# A minibinder for an ArsR-type HTH protein

The target is an HTH arsR-type domain-containing protein from Actinomycetota.

Target sequence: MFRALGDPVRLRLMSMIASVPEICVCDLTPEFALSGPTISHHLKVLRDAGLVESDRRGTWVWYRVRADAFRQLGALLHIPAPTEASA

Starting binder sequence: SEKEEVLEFMREQIPALKERMEETDDVEELVEFFERETRRKAKKYSPLVREIAEILIEGVKRAAKHGEPEQQKVMMLRALLAAVEYVKAQ

All structures and binding effects here were computed, not measured, and may be mistaken.

## Helix 4 and the target's N-terminus

The first mutant, Ala82Gly in the binder's helix 4, came out level with the starting design in the prediction. Alanine had rested against the target's Met14 and Phe70, whereas glycine only grazed these and Ala18. Binder Tyr86 also gained a hydrogen bond to the target's Asp7 backbone. The methyl group seemed dispensable, and the starting design remained the parent, the best design so far.

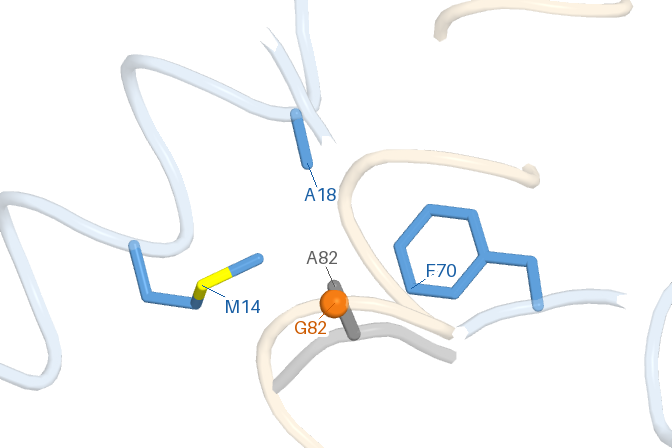
Ala82Gly beside target Met14, Ala18 and Phe70, with the old side chain gray, the new one orange and target residues blue. In every panel, a dashed line is a polar contact in that particular model; a bond that most other predictions lack is treated as absent in the text.

Leu48Glu, in helix 3, left computed binding about the same. Leucine had leaned on the target's Leu5; glutamate instead lay against target Met1 and hydrogen-bonded to the backbone of Met1 and Phe2. Polar contacts apparently made up for the hydrophobic one, and the parent was retained.

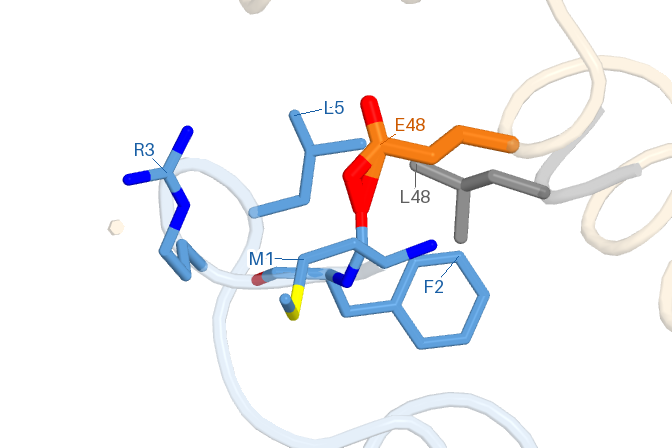
Leu48Glu with target Met1, Phe2, Arg3 and Leu5.

Ala82Ser/Gln90Lys was far less likely to bind, by the model. Serine kept the contact with target Met14 but lost Phe70. At the binder's C-terminus, lysine touched target Leu5 and Gly6 as glutamine had, while bringing a positive charge near Arg10. Either that repulsion or a hydroxyl in hydrophobic surroundings could have been responsible.

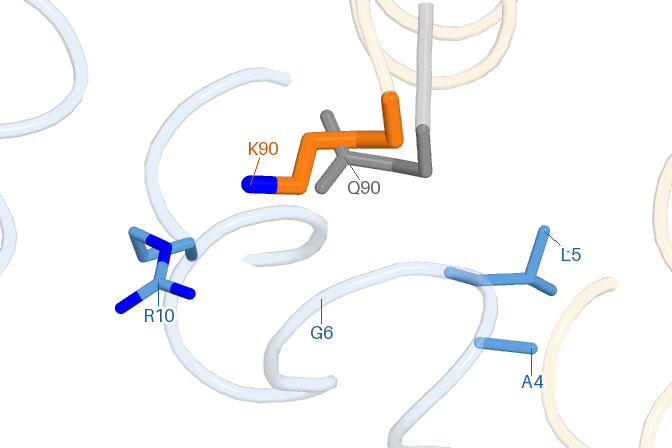
Gln90Lys with target Ala4, Leu5, Gly6 and Arg10.

## Along the target helix bearing Arg10 and Arg12

With Glu58Tyr, in helix 3, computed binding went down sharply. Glutamate had lain against the target's Arg12 and formed a salt bridge with it, despite the like charge of target Glu31 nearby. The mutant could not be placed reliably on the target, which suggested that a bulky neutral ring was no substitute for the charge pair.

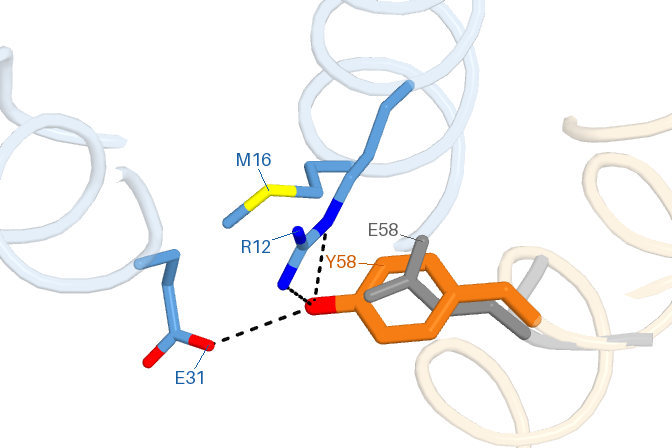
Glu58Tyr with target Arg12, Met16 and Glu31.

Tyr86Asn, in helix 4, made little difference to predicted binding. Tyrosine had hydrogen-bonded to the target's Arg10 and nestled among Arg10, Leu11, Met14, Leu46 and Leu51. Asparagine reached only Leu11 and Met14, but binder Gln90 picked up a hydrogen bond to Arg10, perhaps in compensation. For all its contacts, the ring appeared replaceable, though the parent kept it.

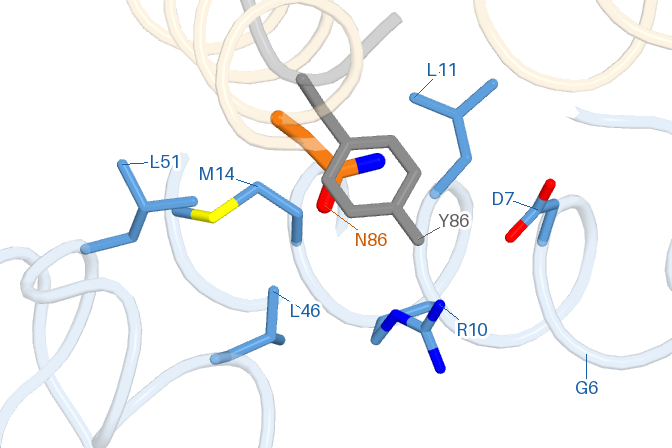
Tyr86Asn amid target residues including Arg10, Leu11, Met14, Leu46 and Leu51.

The helix 3 change Arg62Ile gave a poorer predicted binder. Arginine had stretched across the target's Met16, Ser19 and Val20 and made a salt bridge with Glu31. Isoleucine retained only Met16 and Ser19. The loss of reach or charge probably outweighed a new hydrogen bond from binder Tyr86 to the target's Asp7 backbone.

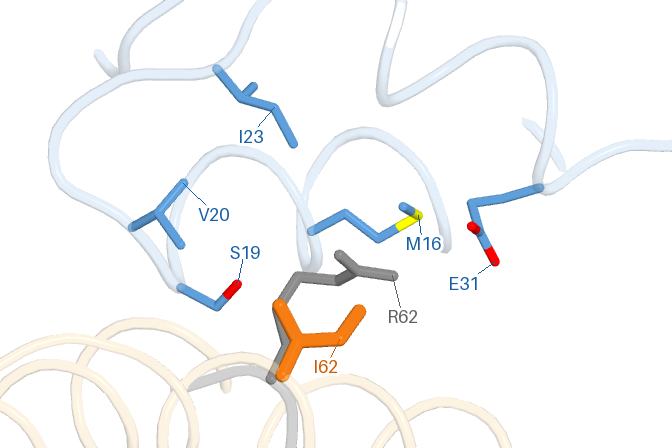
Arg62Ile with target Met16, Ser19, Val20, Ile23 and Glu31.

Glu51Trp, also in helix 3, came out far behind the parent in the prediction. Glutamate had only brushed the target's Pro8, yet the mutant had no dependable bound arrangement. So faint a contact did not explain the result; the large indole may have been hard to accommodate at this edge.

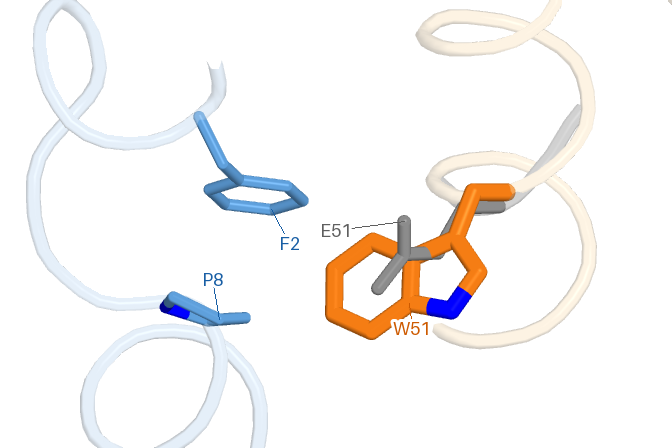
Glu51Trp overlaid on the parent's pose, with target Phe2 and Pro8.

## Helix 4 and the target's Ser15 to Pro21 stretch

Gln71Ile/Arg78Val, both in helix 4, was predicted to destabilize the complex severely. Binder Gln71 had made no lasting contact, whereas Arg78 had rested on the target's Ala18 and hydrogen-bonded to the backbone of Ala18 and Val20, where a helix gives way to a loop. The mutant's placement was uncertain. Valine's side chain cannot make such bonds, making it the likelier cause, although the changes were not separated.

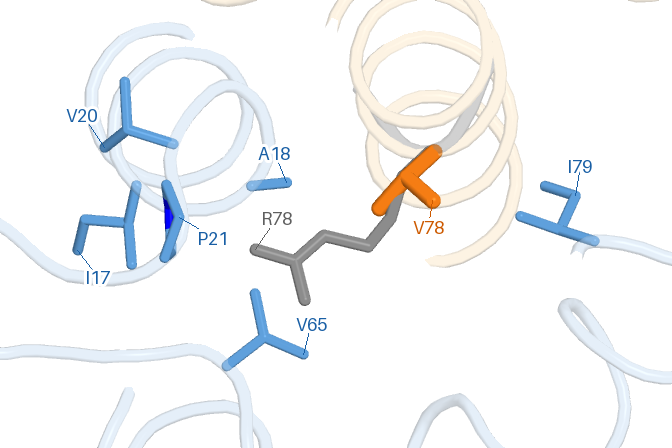
Arg78Val overlaid on the parent's pose, near target Ala18, Val20, Pro21 and Val65.

Computed binding fell steeply for Met75Leu/Arg78Ala. In the parent, Met75 had covered the target's Ser19, Val20 and Pro21, beside the backbone held by binder Arg78. The model found no convincing way to seat this mutant. Both changes altered the grip on the same loop, so either could have contributed.

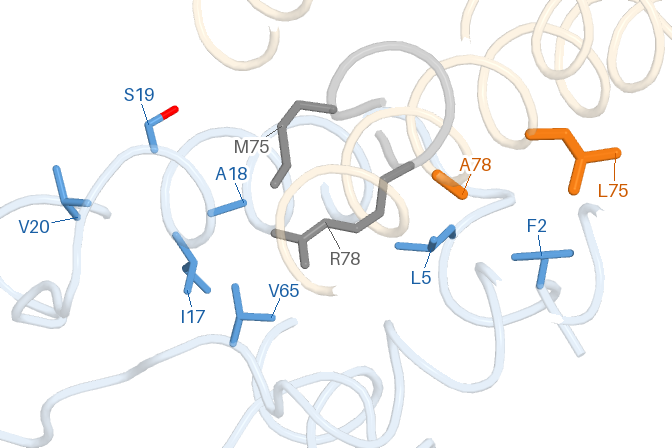
Met75Leu/Arg78Ala with target residues including Ile17, Ala18, Ser19, Val20 and Val65.

Ala83Trp, further along helix 4, made a much poorer predicted binder. Alanine had scarcely reached the target's Leu11, and tryptophan pressed against both Leu11 and Ser15. Elsewhere, however, binder Lys3 left target Leu5, and binder Glu58 lost its packing against target Arg12 and its proximity to Glu31. The ring may have acted as a wedge, adding local contact while disturbing the wider fit.

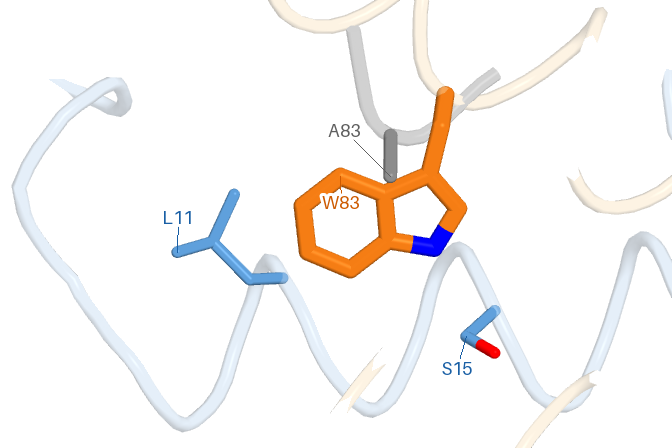
Ala83Trp with target Leu11 and Ser15.

## The periphery and the helix 4 face

His66Tyr/Met76Phe came out behind in the prediction. Neither position, the first in a binder loop and the second in helix 4, touched the target consistently before or after. Binder Tyr86 gained a hydrogen bond to the target's Asp7 backbone, but the contacts did not account for the decline. An effect on the binder's own fold was possible.

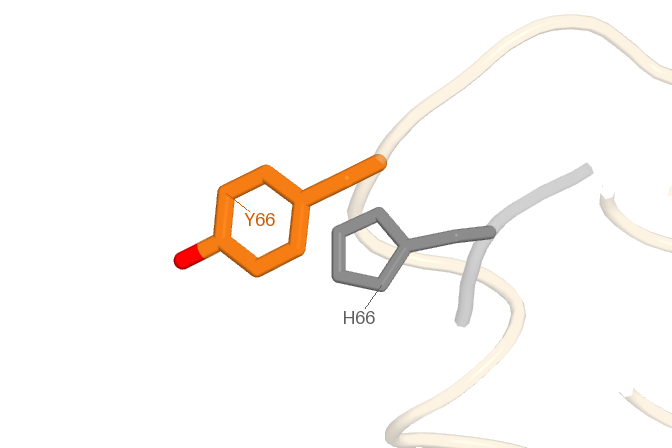
His66Tyr, with no target residue near enough to be drawn.

By the model, Arg78Ala/Tyr86Phe was much less likely to bind. It removed both the guanidinium that had bonded to the target's Ala18 and Val20 backbone and the hydroxyl of the tyrosine that had bonded to target Arg10. No trustworthy pose emerged. The earlier tolerance of asparagine at position 86 pointed toward Arg78Ala, without clearing phenylalanine.

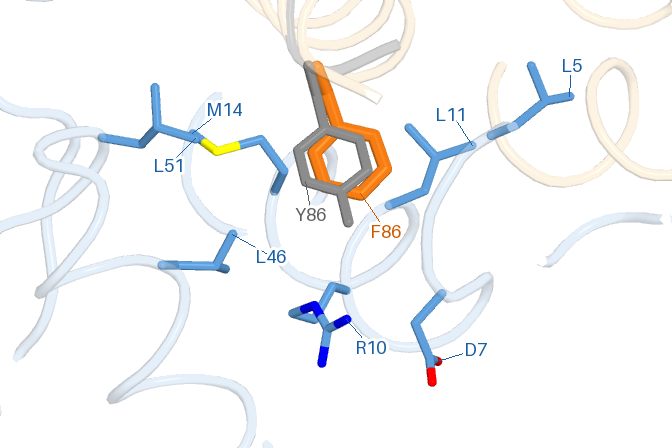
Tyr86Phe overlaid on the parent's pose, near target Arg10, Leu11, Met14, Leu46 and Leu51.

Lys18Ile, in helix 1, sent computed binding far down. Lysine had made only glancing contact with the target's Leu77, and the mutant's position on the target was unresolved. The interface contacts offered no clear reason for so large an effect.

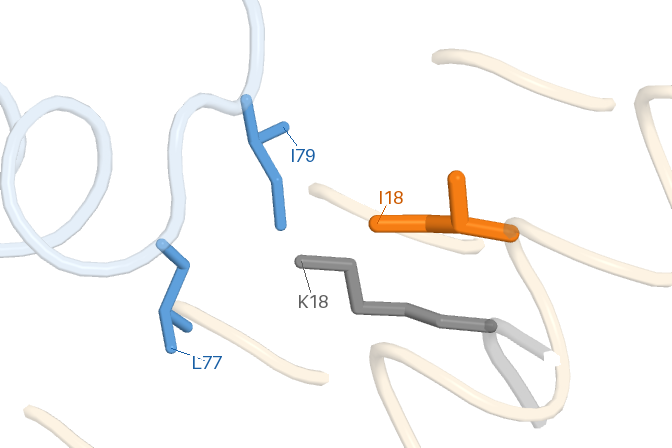
Lys18Ile with target Leu77 and Ile79.

Tyr86Arg was predicted to destabilize the complex greatly. Tyrosine had occupied a largely hydrophobic pocket bordered by the target's Arg10, and with arginine the model could not settle on a binding mode. Since asparagine had been tolerated, losing the ring was an unlikely explanation by itself. More plausibly, a long, positively charged side chain suited neither the target's leucines nor its Arg10.

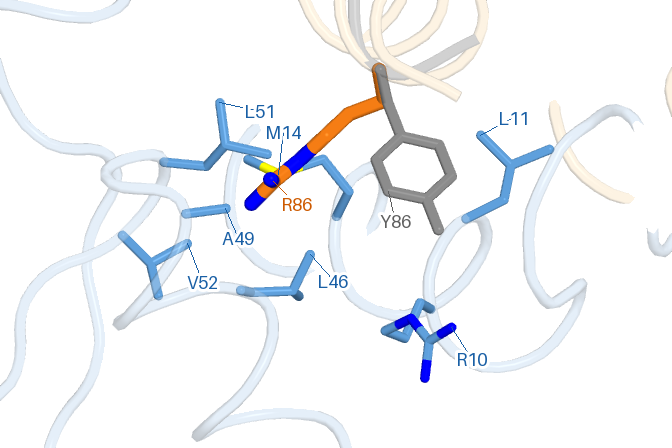
Tyr86Arg overlaid on the parent's pose, near target Arg10, Leu11, Met14, Leu46 and Leu51.

The helix 4 pair Arg78Lys/Glu85Ala yielded a poorer predicted binder. Lysine lay against the target's Phe70 and lacked arginine's hydrogen bonds to Ala18 and Val20, while alanine hardly reached target Leu73, on which glutamate had rested. Binder Leu77 also lost target Ile79, though binder Tyr86 gained the bond to the target's Asp7 backbone. Positive charge alone did not preserve arginine's contacts, but Glu85Ala may have shared the cost.

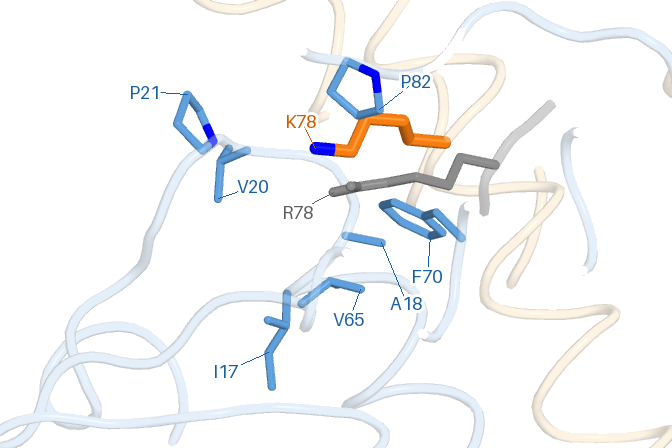
Arg78Lys with target residues including Ala18, Val20, Val65 and Phe70.

Val87Tyr, near the end of helix 4, came out ahead in the prediction and became the new parent. Valine had sat against the target's Leu11, which tyrosine merely skimmed. Binder Lys3 and Gln90 both left target Leu5, and binder Arg62 lost its salt bridge to target Glu31. These losses did not explain the gain, though they suggested that this salt bridge was dispensable and that Arg62Ile may have suffered more from its shape.

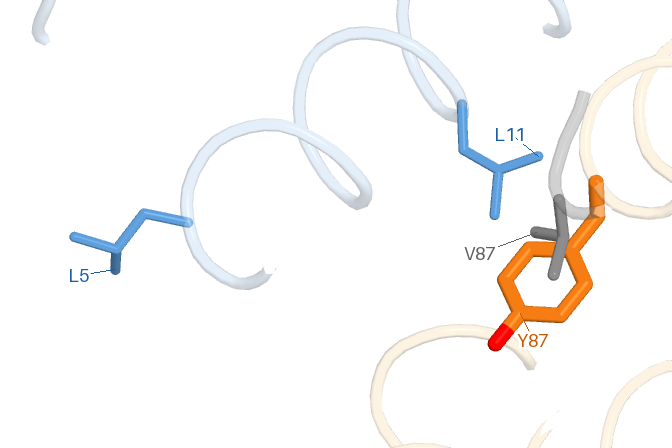
Val87Tyr with target Leu5 and Leu11.

Added to the Val87Tyr parent, Leu48Glu/Leu77Gln raised computed binding, and both changes were carried forward. Binder Leu48 had no persistent target contact in this parent, nor did its replacement. Binder Leu77 had touched target Ile79, whereas glutamine held no regular contact. The pose shifted, and binder Glu51 and Ile55 came away from target Pro8. Polar side chains may have favored a different seating. Leu48Glu had been neutral alone, but in another parent, so neither change could take sole credit.

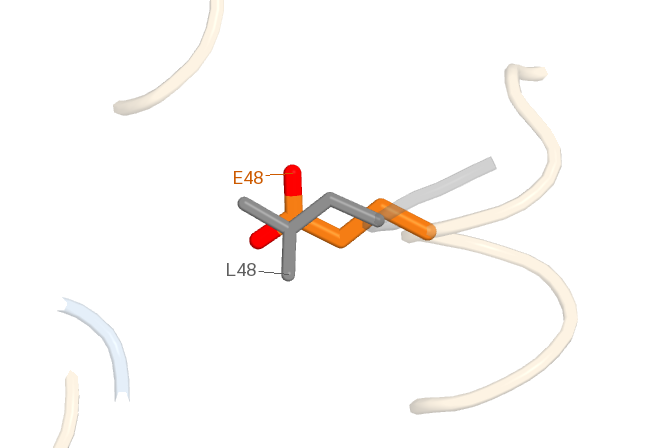
Leu48Glu, with no target residue within drawing distance.

Arg78Glu fell far behind this new parent in the prediction. Arginine had still hydrogen-bonded to the target's Ala18 and Val20 backbone, while lying against Ala18 and Val65; with glutamate, no reliable complex was found. Backbone carbonyls at the end of a helix favor a positive hydrogen-bond donor and would be expected to repel a carboxylate. This change isolated position 78, and it agreed with the decline of every double mutant lacking the arginine.

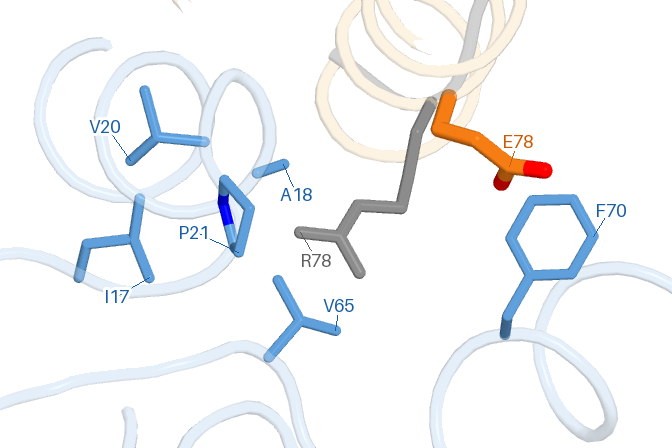
Arg78Glu overlaid on the parent's pose, near target Ala18, Val20, Val65 and Phe70.

## The interface as a whole

The best design was Leu48Glu/Leu77Gln/Val87Tyr, a far better predicted binder than the start, with a confidently modelled interface.

Final binder sequence: SEKEEVLEFMREQIPALKERMEETDDVEELVEFFERETRRKAKKYSPEVREIAEILIEGVKRAAKHGEPEQQKVMMQRALLAAVEYYKAQ

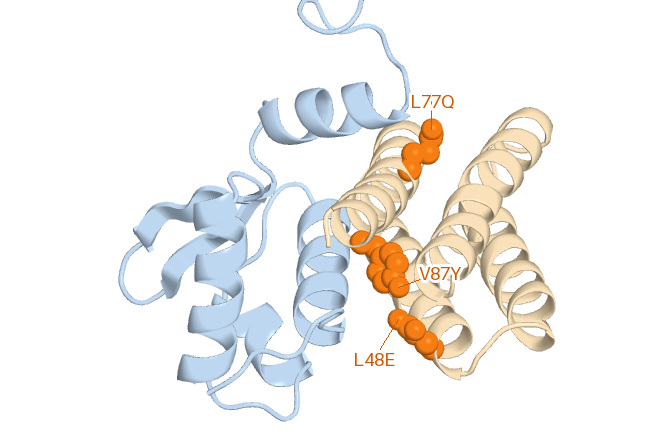
The final complex, with the target pale blue, the binder pale orange and the Leu48Glu, Leu77Gln and Val87Tyr side chains as orange spheres.

The predictions favored an interface carried by binder helices 3 and 4. The clearest preferences were for arginine at 78, bonding to the target's Ala18 and Val20 backbone; glutamate at 58, pairing with target Arg12; and the long arginine at 62, spanning target Met16, Ser19 and Val20. Tyr86 filled the pocket beside target Arg10, where neutral asparagine was also accepted but arginine was not.

Around these, binder Ile52 and Ile55 covered target Leu11, binder Met75 lay over target Ser19 to Pro21, binder Leu81 met target Phe70, and binder Glu85 lay along target Leu73, Leu76 and Leu77. None of these was changed alone, so the case for keeping them rested mainly on the modelled structure. Small side chains suited the middle of helix 4: alanine or glycine at 82, and alanine at 83.

The predictions disfavored tryptophan at binder positions 51 and 83, tyrosine at 58, and isoleucine at 18 or 62. They favored keeping the central contacts while adjusting the margins, with tyrosine at 87 and the polar pair Glu48 and Gln77, even though those side chains made little or no direct contact with the target.